Target, a head-tail adaptor protein from Acidobacteriota: MSEAKRKEREAEAEETRTIAGRRFRRQGGGAWVDTAYQPAQATVNVRRGSEQFRALVADTPELRSIANAFSGEVIVVWQGRAYRIR

Starting antibody Fv, with the heavy and light chains each numbered sequentially: VH: QVQLQQSGAEVMKPGASVKISCKGTGYTFTDHYMEWVKQRPGHGLERIGEIDAQYGIINYNEKFRGKATFTADKSSKTAYMQLSSLTSEDSAVYYCARPDSDHWAMAYWGQGTSVTVSS VL: DVLMTQTPLSLPVSLGDQASISCRSSQSLVDDDGDSYLEWYLQKPGQSPKLLIYKASNRASGVPDRFSGSGSGTDFTLKISRVEAEDLGVYYCFQDMDDPYTFGGGTKLEIK

The predicted pose of the binder on its target:
């Protein structure tokens, strides 16, 4: 089986994306979760269009790119912290 | 049809731990967060945090970090909140709540679980 | 933390009166798209809270049209056009714009 066909089957079975060097997996509830996220790791909720969001992404183009790449909830692990961007 | 059934009232001694359950029926349990809310007489409502039953994604209000611990059991469709090192300030009614699928506000609520910590 | 201030603390009414409850936030609750992340809940005596309004002005399923929400930014109002006995209880506003998400202190709607 070719590498391209294997990757296609993995995408069909489990949808994934790579943005700004981080890999994300789609969950059954529609959220995208950084593959580095550890179960039960506490998240900080950050809503797009809020002052908290603007402060978070002000000096972090990677997080801005990740938030812009997804229209819904995304869980990203950044510098040891888990953010739930919603 | 969505129903959140909570465990019964608890009377506890200071320093003990208590675990409150919330069973969700009438929907796909793993598709939704479960939220937890505290109601202490004279102090209104406080949101404690939330857990996703499928992947264990958790948020805590920092005020309750170390006090509350969330877990969920997919097979029994039950979310749990454990309260540790109980004091009289933990005497309250605790609610579980589930967001609506479309607008995410807390549309479905359990009946509440009373915890009384005798001093 | 976003402070949610409700006024009045207690609102005595007669059945059939119009009632108005205010909620003020210490920070803006409106996002770049113009949505305000402000909700209203009613807790009737001996019952769990029930959702009335989401995104400042949208009635939840099954909520009578005598309930209306308005406001944006930091100032929000819940109005009841004609109070009925089933409307009595404590009303809470709630913000889910900024973590930690917070409730107002409550407004008790009670009979004069």
């Amino acid at each position: 089986m070719s590498e391209a066909k294997r990757k296609e089957r993995e995408a069909e079975a489990e949808e994934t994306r790579t943005i700004a060097g981080r890999r994300f997996r789609r969950q059954g509830g529609g959220a995208w979760v950084d593959t580095a996220y550890q179960p039960a790791q506490a998240t900080v909720n950050v809503r797009r269009g809020s002052e908290q969001f603007r402060a978070l992404v002000a000096d972090t183009p990677e997080l801005r790119s990740i938030a812009n790449a997804f229209s819904g909830e995304v869980i990203v692990v950044w510098q040891g912290r888990a953010y739930r961007i919603r | 049809q969505v129903q959140l059934q909570q465990s019964g009232a608890e009377v506890m001694k200071p320093g003990a731990s208590v675990k409150i359950s919330c069973k969700g029926t009438g929907y796909t349990f793993t598709d939704h967060y479960m939220e937890w809310v505290k109601q202490r007489p004279g102090h209104g409502l406080e949101r404690i945090g939330e857990i996703d039953a499928q992947y264990g994604i958790i948020n805590y209000n920092e005020k309750f970090r170390g006090k509350a611990t969330f877990t969920a059991d997919k097979s029994s469709k039950t979310a749990y909140m454990q309260l540790s090192s109980l004091t009289s300030e933990d005497s309250a009614v605790y609610y579980c709540a589930r967001p609506d699928s479309d607008h995410w506000a807390m549309a479905y609520w359990g009946q509440g679980t009373s915890v009384t910590v005798s001093s | 933390d976003v402070l949610m201030t409700q006024t009045p603390l207690s609102l005595p009414v007669s059945l059939g009166d119009q009632a108005s409850i205010s909620c003020r936030s210490s920070q803006s609750l409106v996002d770049d798209d113009g949505d305000s992340y402000l909700e209203w809940y009613l807790q009737k005596p001996g019952q769990s809270p029930k959702l009335l309004i989401y995104k400042a002005s949208n009635r939840a399923s099954g909520v009578p049209d005598r309930f209306s929400g308005s406001g944006s930014g930091t100032d929000f109002t819940l109005k009841i056009s004609r109070v009925e006995a089933e409307d009595l209880g404590v009303y809470y506003c709630f913000q889910d714009m900024d973590d930690p998400y917070t409730f107002g202190g409550g407004t008790k709607l009670e009979i004069k």

All structures and changes in binding described here were predicted by computation, and none was measured.

## Round 1: heavy E50→R

Heavy E50→R was predicted to destabilize the complex severely. In the starting design, this CDR-H2 glutamate formed a hydrogen bond with target N45 and a salt bridge with target R84. The arginine variant could not be placed reliably on the target, so its contacts were unknown. A likely explanation is that the substitution put a long, positive side chain beside R84, turning attraction into repulsion. The starting design remained the parent.

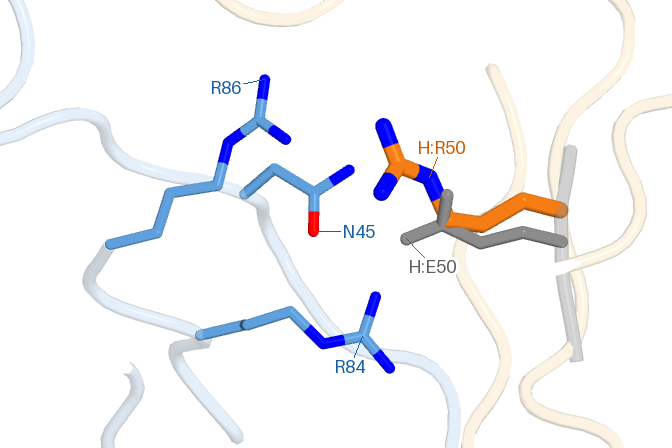
Heavy E50→R near target N45, R84 and R86, with the old side chain in gray, the new one in orange and target residues in blue. Each close-up shows one of several predicted models, with close polar atoms joined by dashes; a bond that most other predictions lack is treated as absent in the text.

## Round 2: light D98→E

With light D98→E, computed binding went up. The aspartate in CDR-L3 had only rested against target Q52. Glutamate, longer by one methylene, packed against both target E51 and Q52 and hydrogen-bonded to their backbone. Nearby, light M97 gained contact with target R47, while light D32 lost its packing against target G49.

The extra length probably let the carboxylate reach the backbone NH groups, which seems to have outweighed sitting near the negative charge of target E51. This variant became the parent.

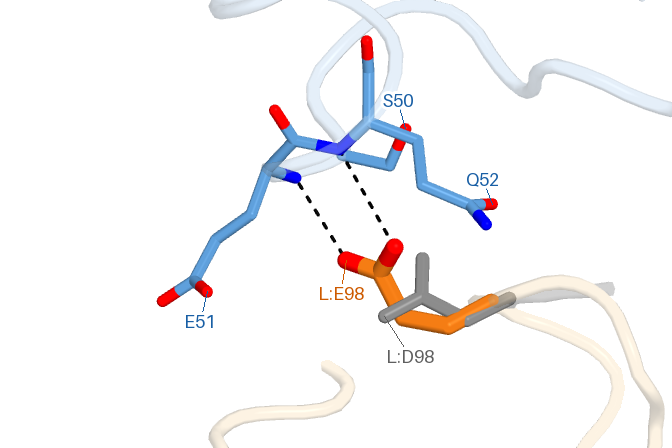
Light D98→E beside target S50, E51 and Q52.

## Round 3: light M97→N + light D99→T

The pair light M97→N + light D99→T underperformed badly in silico. In the parent's CDR-L3, M97 lay against target R47 and S50. Light D99 packed on target N45 and hydrogen-bonded to its backbone, while its own backbone bonded to target Q52.

No trustworthy binding mode emerged for the variant. Asparagine offers less nonpolar surface than methionine, and threonine lacks aspartate's carboxylate, so either could have loosened the loop's hold. Their effects could not be separated, and neither was kept.

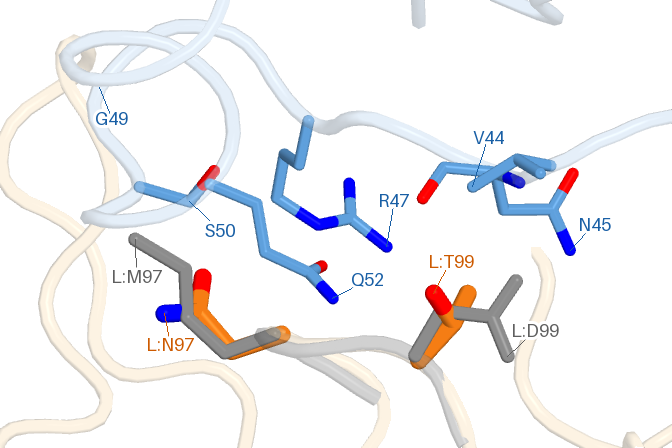
Light M97→N + light D99→T, laid onto the parent's pose, with target V44, N45, R47, G49, S50 and Q52.

## Round 4: heavy I58→V

Heavy I58→V was predicted to be neutral. The CDR-H2 isoleucine packed against target A40 and used its backbone to hydrogen-bond with target T43. Valine preserved all of this and also touched target A42, although heavy G56 lost its backbone bonds to target Y37 and A40.

Both side chains are β-branched and suit an extended backbone, which may explain why the pairing with T43 survived the loss of a carbon. The parent kept its isoleucine.

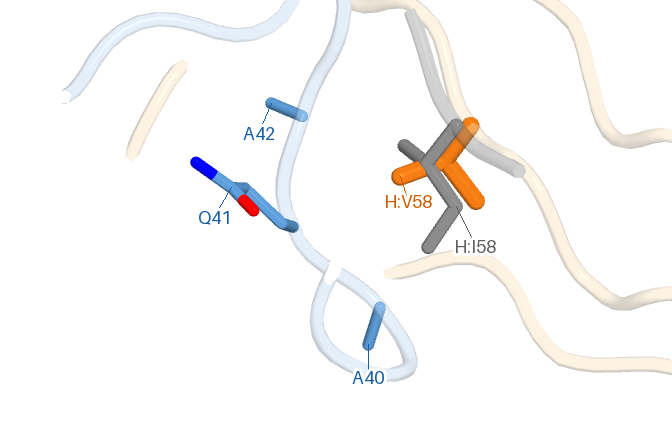
Heavy I58→V next to target A40, Q41 and A42.

## Round 5: heavy G56→E

The modelled interaction got stronger with heavy G56→E. Glycine at this CDR-H2 position had contributed only through its backbone, which hydrogen-bonded to target Y37 and A40. Glutamate retained those bonds and added packing against target P39.

No salt bridge appeared, so the benefit plausibly came from laying the side chain's methylenes against the proline ring. Replacing glycine may also have reduced the loop's flexibility. The substitution was carried forward alongside light E98.

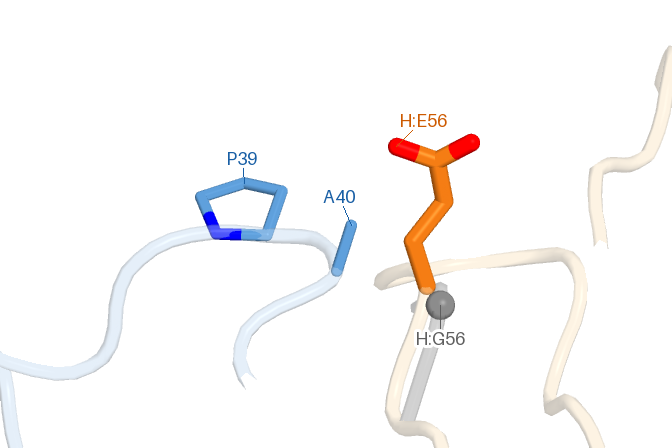
Heavy G56→E beside target P39 and A40.

## Round 6: heavy E56→G + light E98→H

Computed binding fell sharply for heavy E56→G + light E98→H. Returning to glycine left the backbone bonds to target Y37 and A40 intact but removed the packing on target P39. On the light chain, histidine only grazed target Q52, where glutamate had packed against E51 and Q52 and bonded to their backbone. Light D32 regained its contact with target G49.

The reversion gave up the gain of round 5, and an imidazole ring is probably a poor substitute for a carboxylate facing backbone NH groups. How much each cost was unresolved. The parent retained both glutamates.

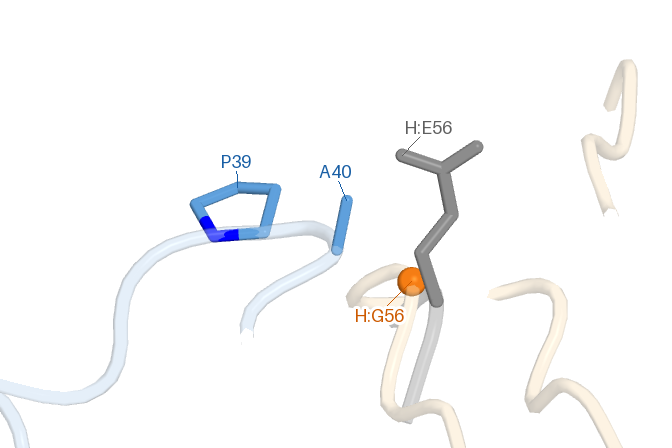
Heavy E56→G with target P39 and A40.

## Round 7: heavy D31→L

Heavy D31→L left computed binding essentially unchanged. The aspartate in CDR-H1 had no consistent contact with the target, and leucine merely brushed target G29. A hydrophobic side chain generally helps when it can be buried, and this peripheral position apparently offered little cover. The substitution was not adopted.

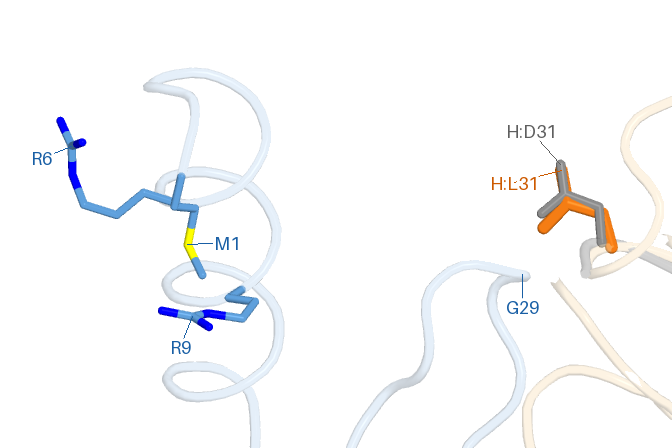
Heavy D31→L with target M1, R6, R9 and G29.

## Round 8: heavy Y33→W + light Y101→F

Together, heavy Y33→W + light Y101→F were predicted to be strongly deleterious. Heavy Y33, in CDR-H1, had both packed against and hydrogen-bonded to target E73 and R84. Light Y101, in CDR-L3, had packed on target N45 and hydrogen-bonded to target R86.

The variant's position on the target was too uncertain to read contacts from. Both substitutions preserved an aromatic ring but removed a hydroxyl, and tryptophan also added bulk. Lost hydrogen bonds were a reasonable suspect, though the result could not be pinned on either site. Both tyrosines stayed.

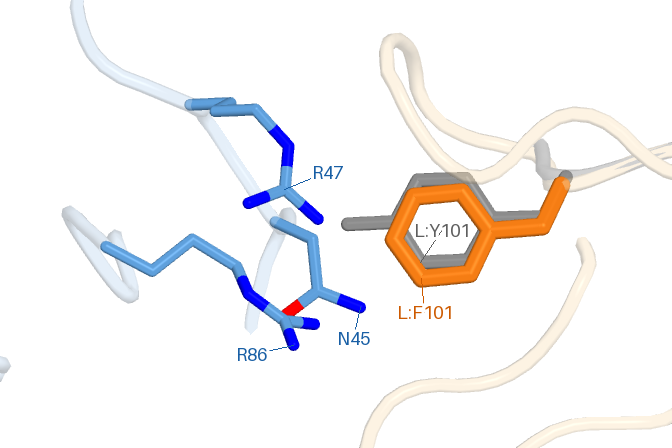
Light Y101→F, laid onto the parent's pose, near target N45, R47 and R86.

## Round 9: light Y37→W

In silico, light Y37→W performed about as well as the parent. The CDR-L1 tyrosine packed against target R47, and tryptophan did the same, while light M97 picked up a contact with target G49. Aromatic faces pair well with arginine, and either ring seemed adequate here. Unlike the tyrosines of round 8, this one had no hydrogen bond to the target to lose. The parent was unchanged.

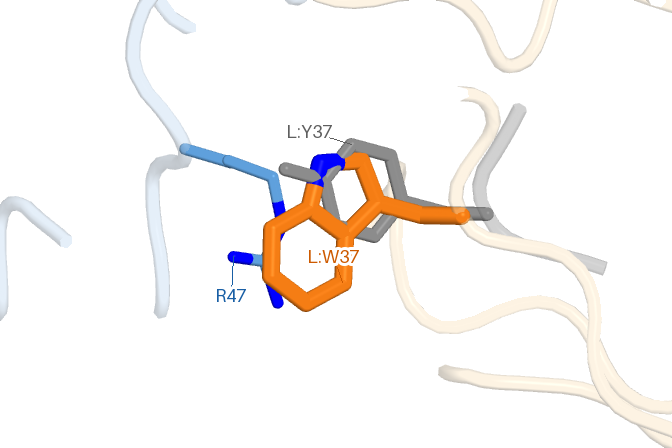
Light Y37→W against target R47.

## Round 10: heavy D31→L + heavy Y33→F

The modelled interaction became much weaker with heavy D31→L + heavy Y33→F. Position 31 had no stable contact as either aspartate or leucine. Phenylalanine at 33 still packed on target R84, but the hydrogen bonds to target E73 and R84 were gone, as was the packing on E73.

Since D31→L alone had been neutral on this parent, Y33→F was the likely cause. The tyrosine hydroxyl can both donate and accept hydrogen bonds, which suits a site between an acid and a base. Tryptophan in round 8 lacked that group too. Neither substitution was carried forward.

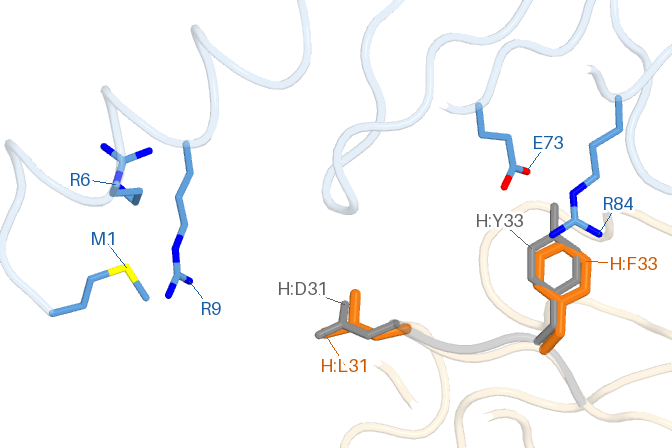
Heavy D31→L + heavy Y33→F with target M1, R6, R9, E73 and R84.

## Round 11: heavy Y55→F

Heavy Y55→F made no appreciable difference to predicted binding. The CDR-H2 tyrosine packed against target Q27, and phenylalanine kept that contact while also reaching target V33. The same chemical change as at heavy 33 was tolerated here, presumably because this residue worked mainly through its ring. Tyrosine remained in the parent.

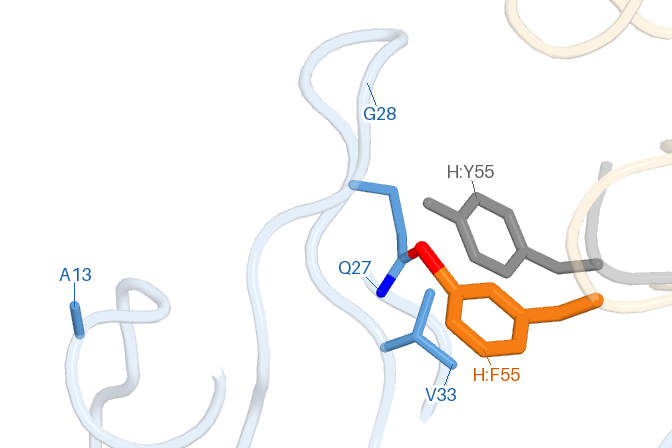
Heavy Y55→F among target A13, Q27, G28 and V33.

## Round 12: light D99→Y

Light D99→Y was predicted to destabilize the complex by a wide margin. Aspartate had linked CDR-L3 to the backbone of target N45 and to target Q52, whereas the tyrosine variant yielded no dependable bound structure.

A large ring may not fit there, but the much smaller threonine had also been part of a poorly performing variant in round 3. Loss of the compact carboxylate would account for both results, although only this round tested the position alone. Aspartate was retained.

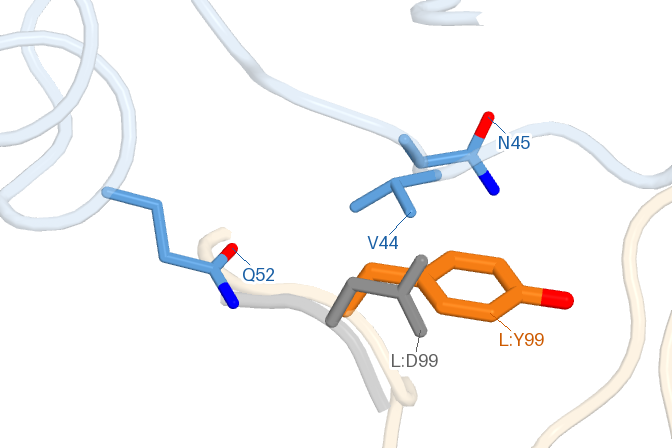
Light D99→Y, laid onto the parent's pose, with target V44, N45 and Q52.

## Round 13: heavy D52→Q + heavy I58→V

The combination heavy D52→Q + heavy I58→V outperformed the parent in silico. Position 52, in CDR-H2, made no lasting target contact before or after. Valine at 58 kept isoleucine's packing on target A40 and its backbone bonds to target T43. Elsewhere, heavy D31 came to rest against target G29, and heavy N59 stopped packing on target N45.

These contacts did not explain the gain. I58→V had been neutral in round 4, which hinted at an indirect effect of D52→Q, but that test preceded heavy G56→E, and glutamine was never tried alone. Both substitutions entered the new parent.

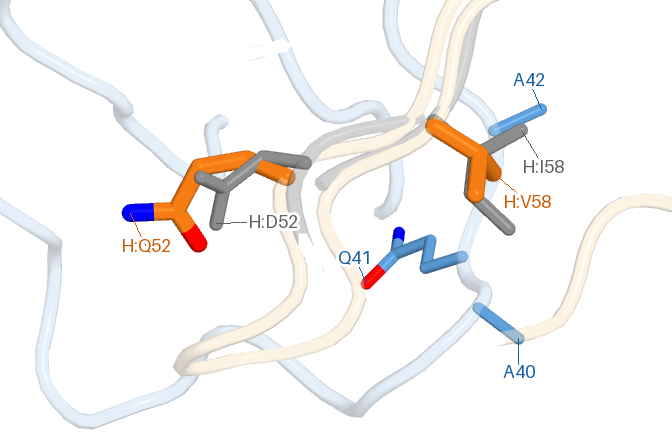
Heavy D52→Q + heavy I58→V with target A40, Q41 and A42.

## Round 14: light D96→N

For light D96→N, the predicted effect was neutral. The CDR-L3 aspartate had engaged target R47 through a salt bridge and a hydrogen bond from its own backbone. Asparagine kept only the backbone bond. The charge pair evidently added little, perhaps because its attraction was offset by the cost of shedding water. The parent kept D96.

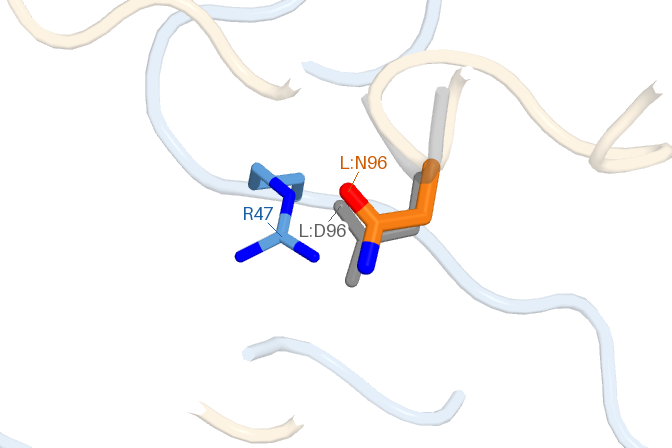
Light D96→N beside target R47.

## Round 15: light V30→N

Computed binding held steady with light V30→N. Valine and asparagine alike made only glancing contact with target G49, so this CDR-L1 position was probably too peripheral for polarity to matter. The substitution was not kept.

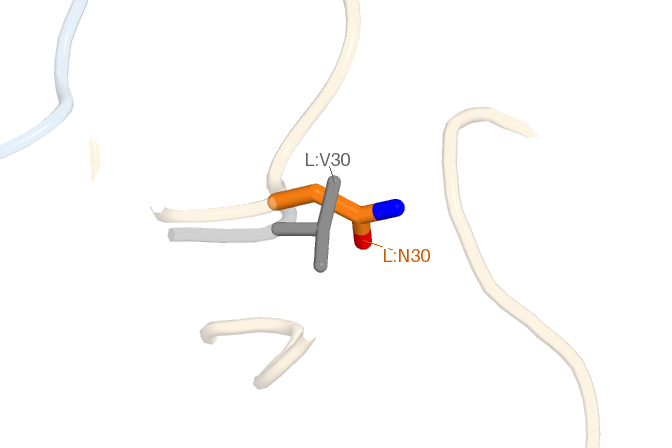
Light V30→N, with no target residue near enough to be drawn.

## The final design and what the target favors

The best design was the parent from round 13, carrying heavy D52→Q + heavy G56→E + heavy I58→V + light D98→E. It had a confidently modelled interface and was predicted to bind far better than the starting design.

Final sequence: VH: QVQLQQSGAEVMKPGASVKISCKGTGYTFTDHYMEWVKQRPGHGLERIGEIQAQYEIVNYNEKFRGKATFTADKSSKTAYMQLSSLTSEDSAVYYCARPDSDHWAMAYWGQGTSVTVSS VL: DVLMTQTPLSLPVSLGDQASISCRSSQSLVDDDGDSYLEWYLQKPGQSPKLLIYKASNRASGVPDRFSGSGSGTDFTLKISRVEAEDLGVYYCFQDMEDPYTFGGGTKLEIK

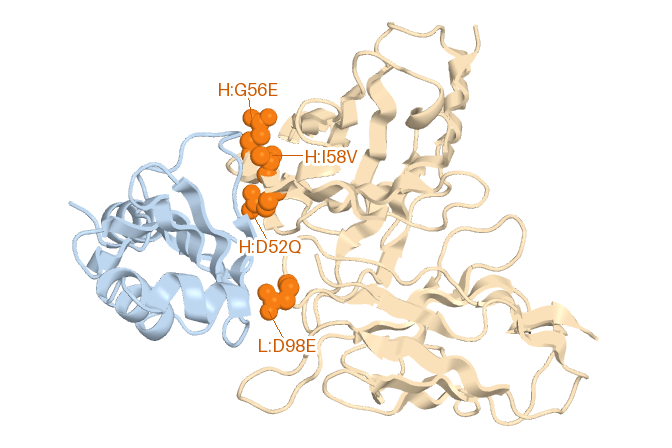
The final complex, with the target in pale blue, the binder in pale orange and side chains that differ from the start as orange spheres.

The predictions favored polar groups matched closely to their partners: tyrosine at heavy 33 for target E73 and R84, glutamate at heavy 50 for target N45 and R84, and aspartate at light 99 for the backbone of target N45. Light 98 did best with a glutamate long enough to reach the backbone of target E51 and Q52. Light M97 and Y101 also sat in the interface, but were only changed in pairs, so their individual importance remained uncertain.

Along CDR-H2, the models favored backbone pairing with target A40 and T43, supported by glutamate at heavy 56 against target P39 and either isoleucine or valine at heavy 58. Heavy Q52 belonged to an improved combination without a clear role. Heavy 55 and light 37 each accepted another aromatic ring, light 96 did not need its charge, and the substitutions at heavy 31 and light 30 offered no predicted gain.

The changes to avoid, by these predictions, were a positive charge at heavy 50, loss of the hydroxyl at heavy 33, replacement of the small acid at light 99, and giving up the glutamates at heavy 56 and light 98.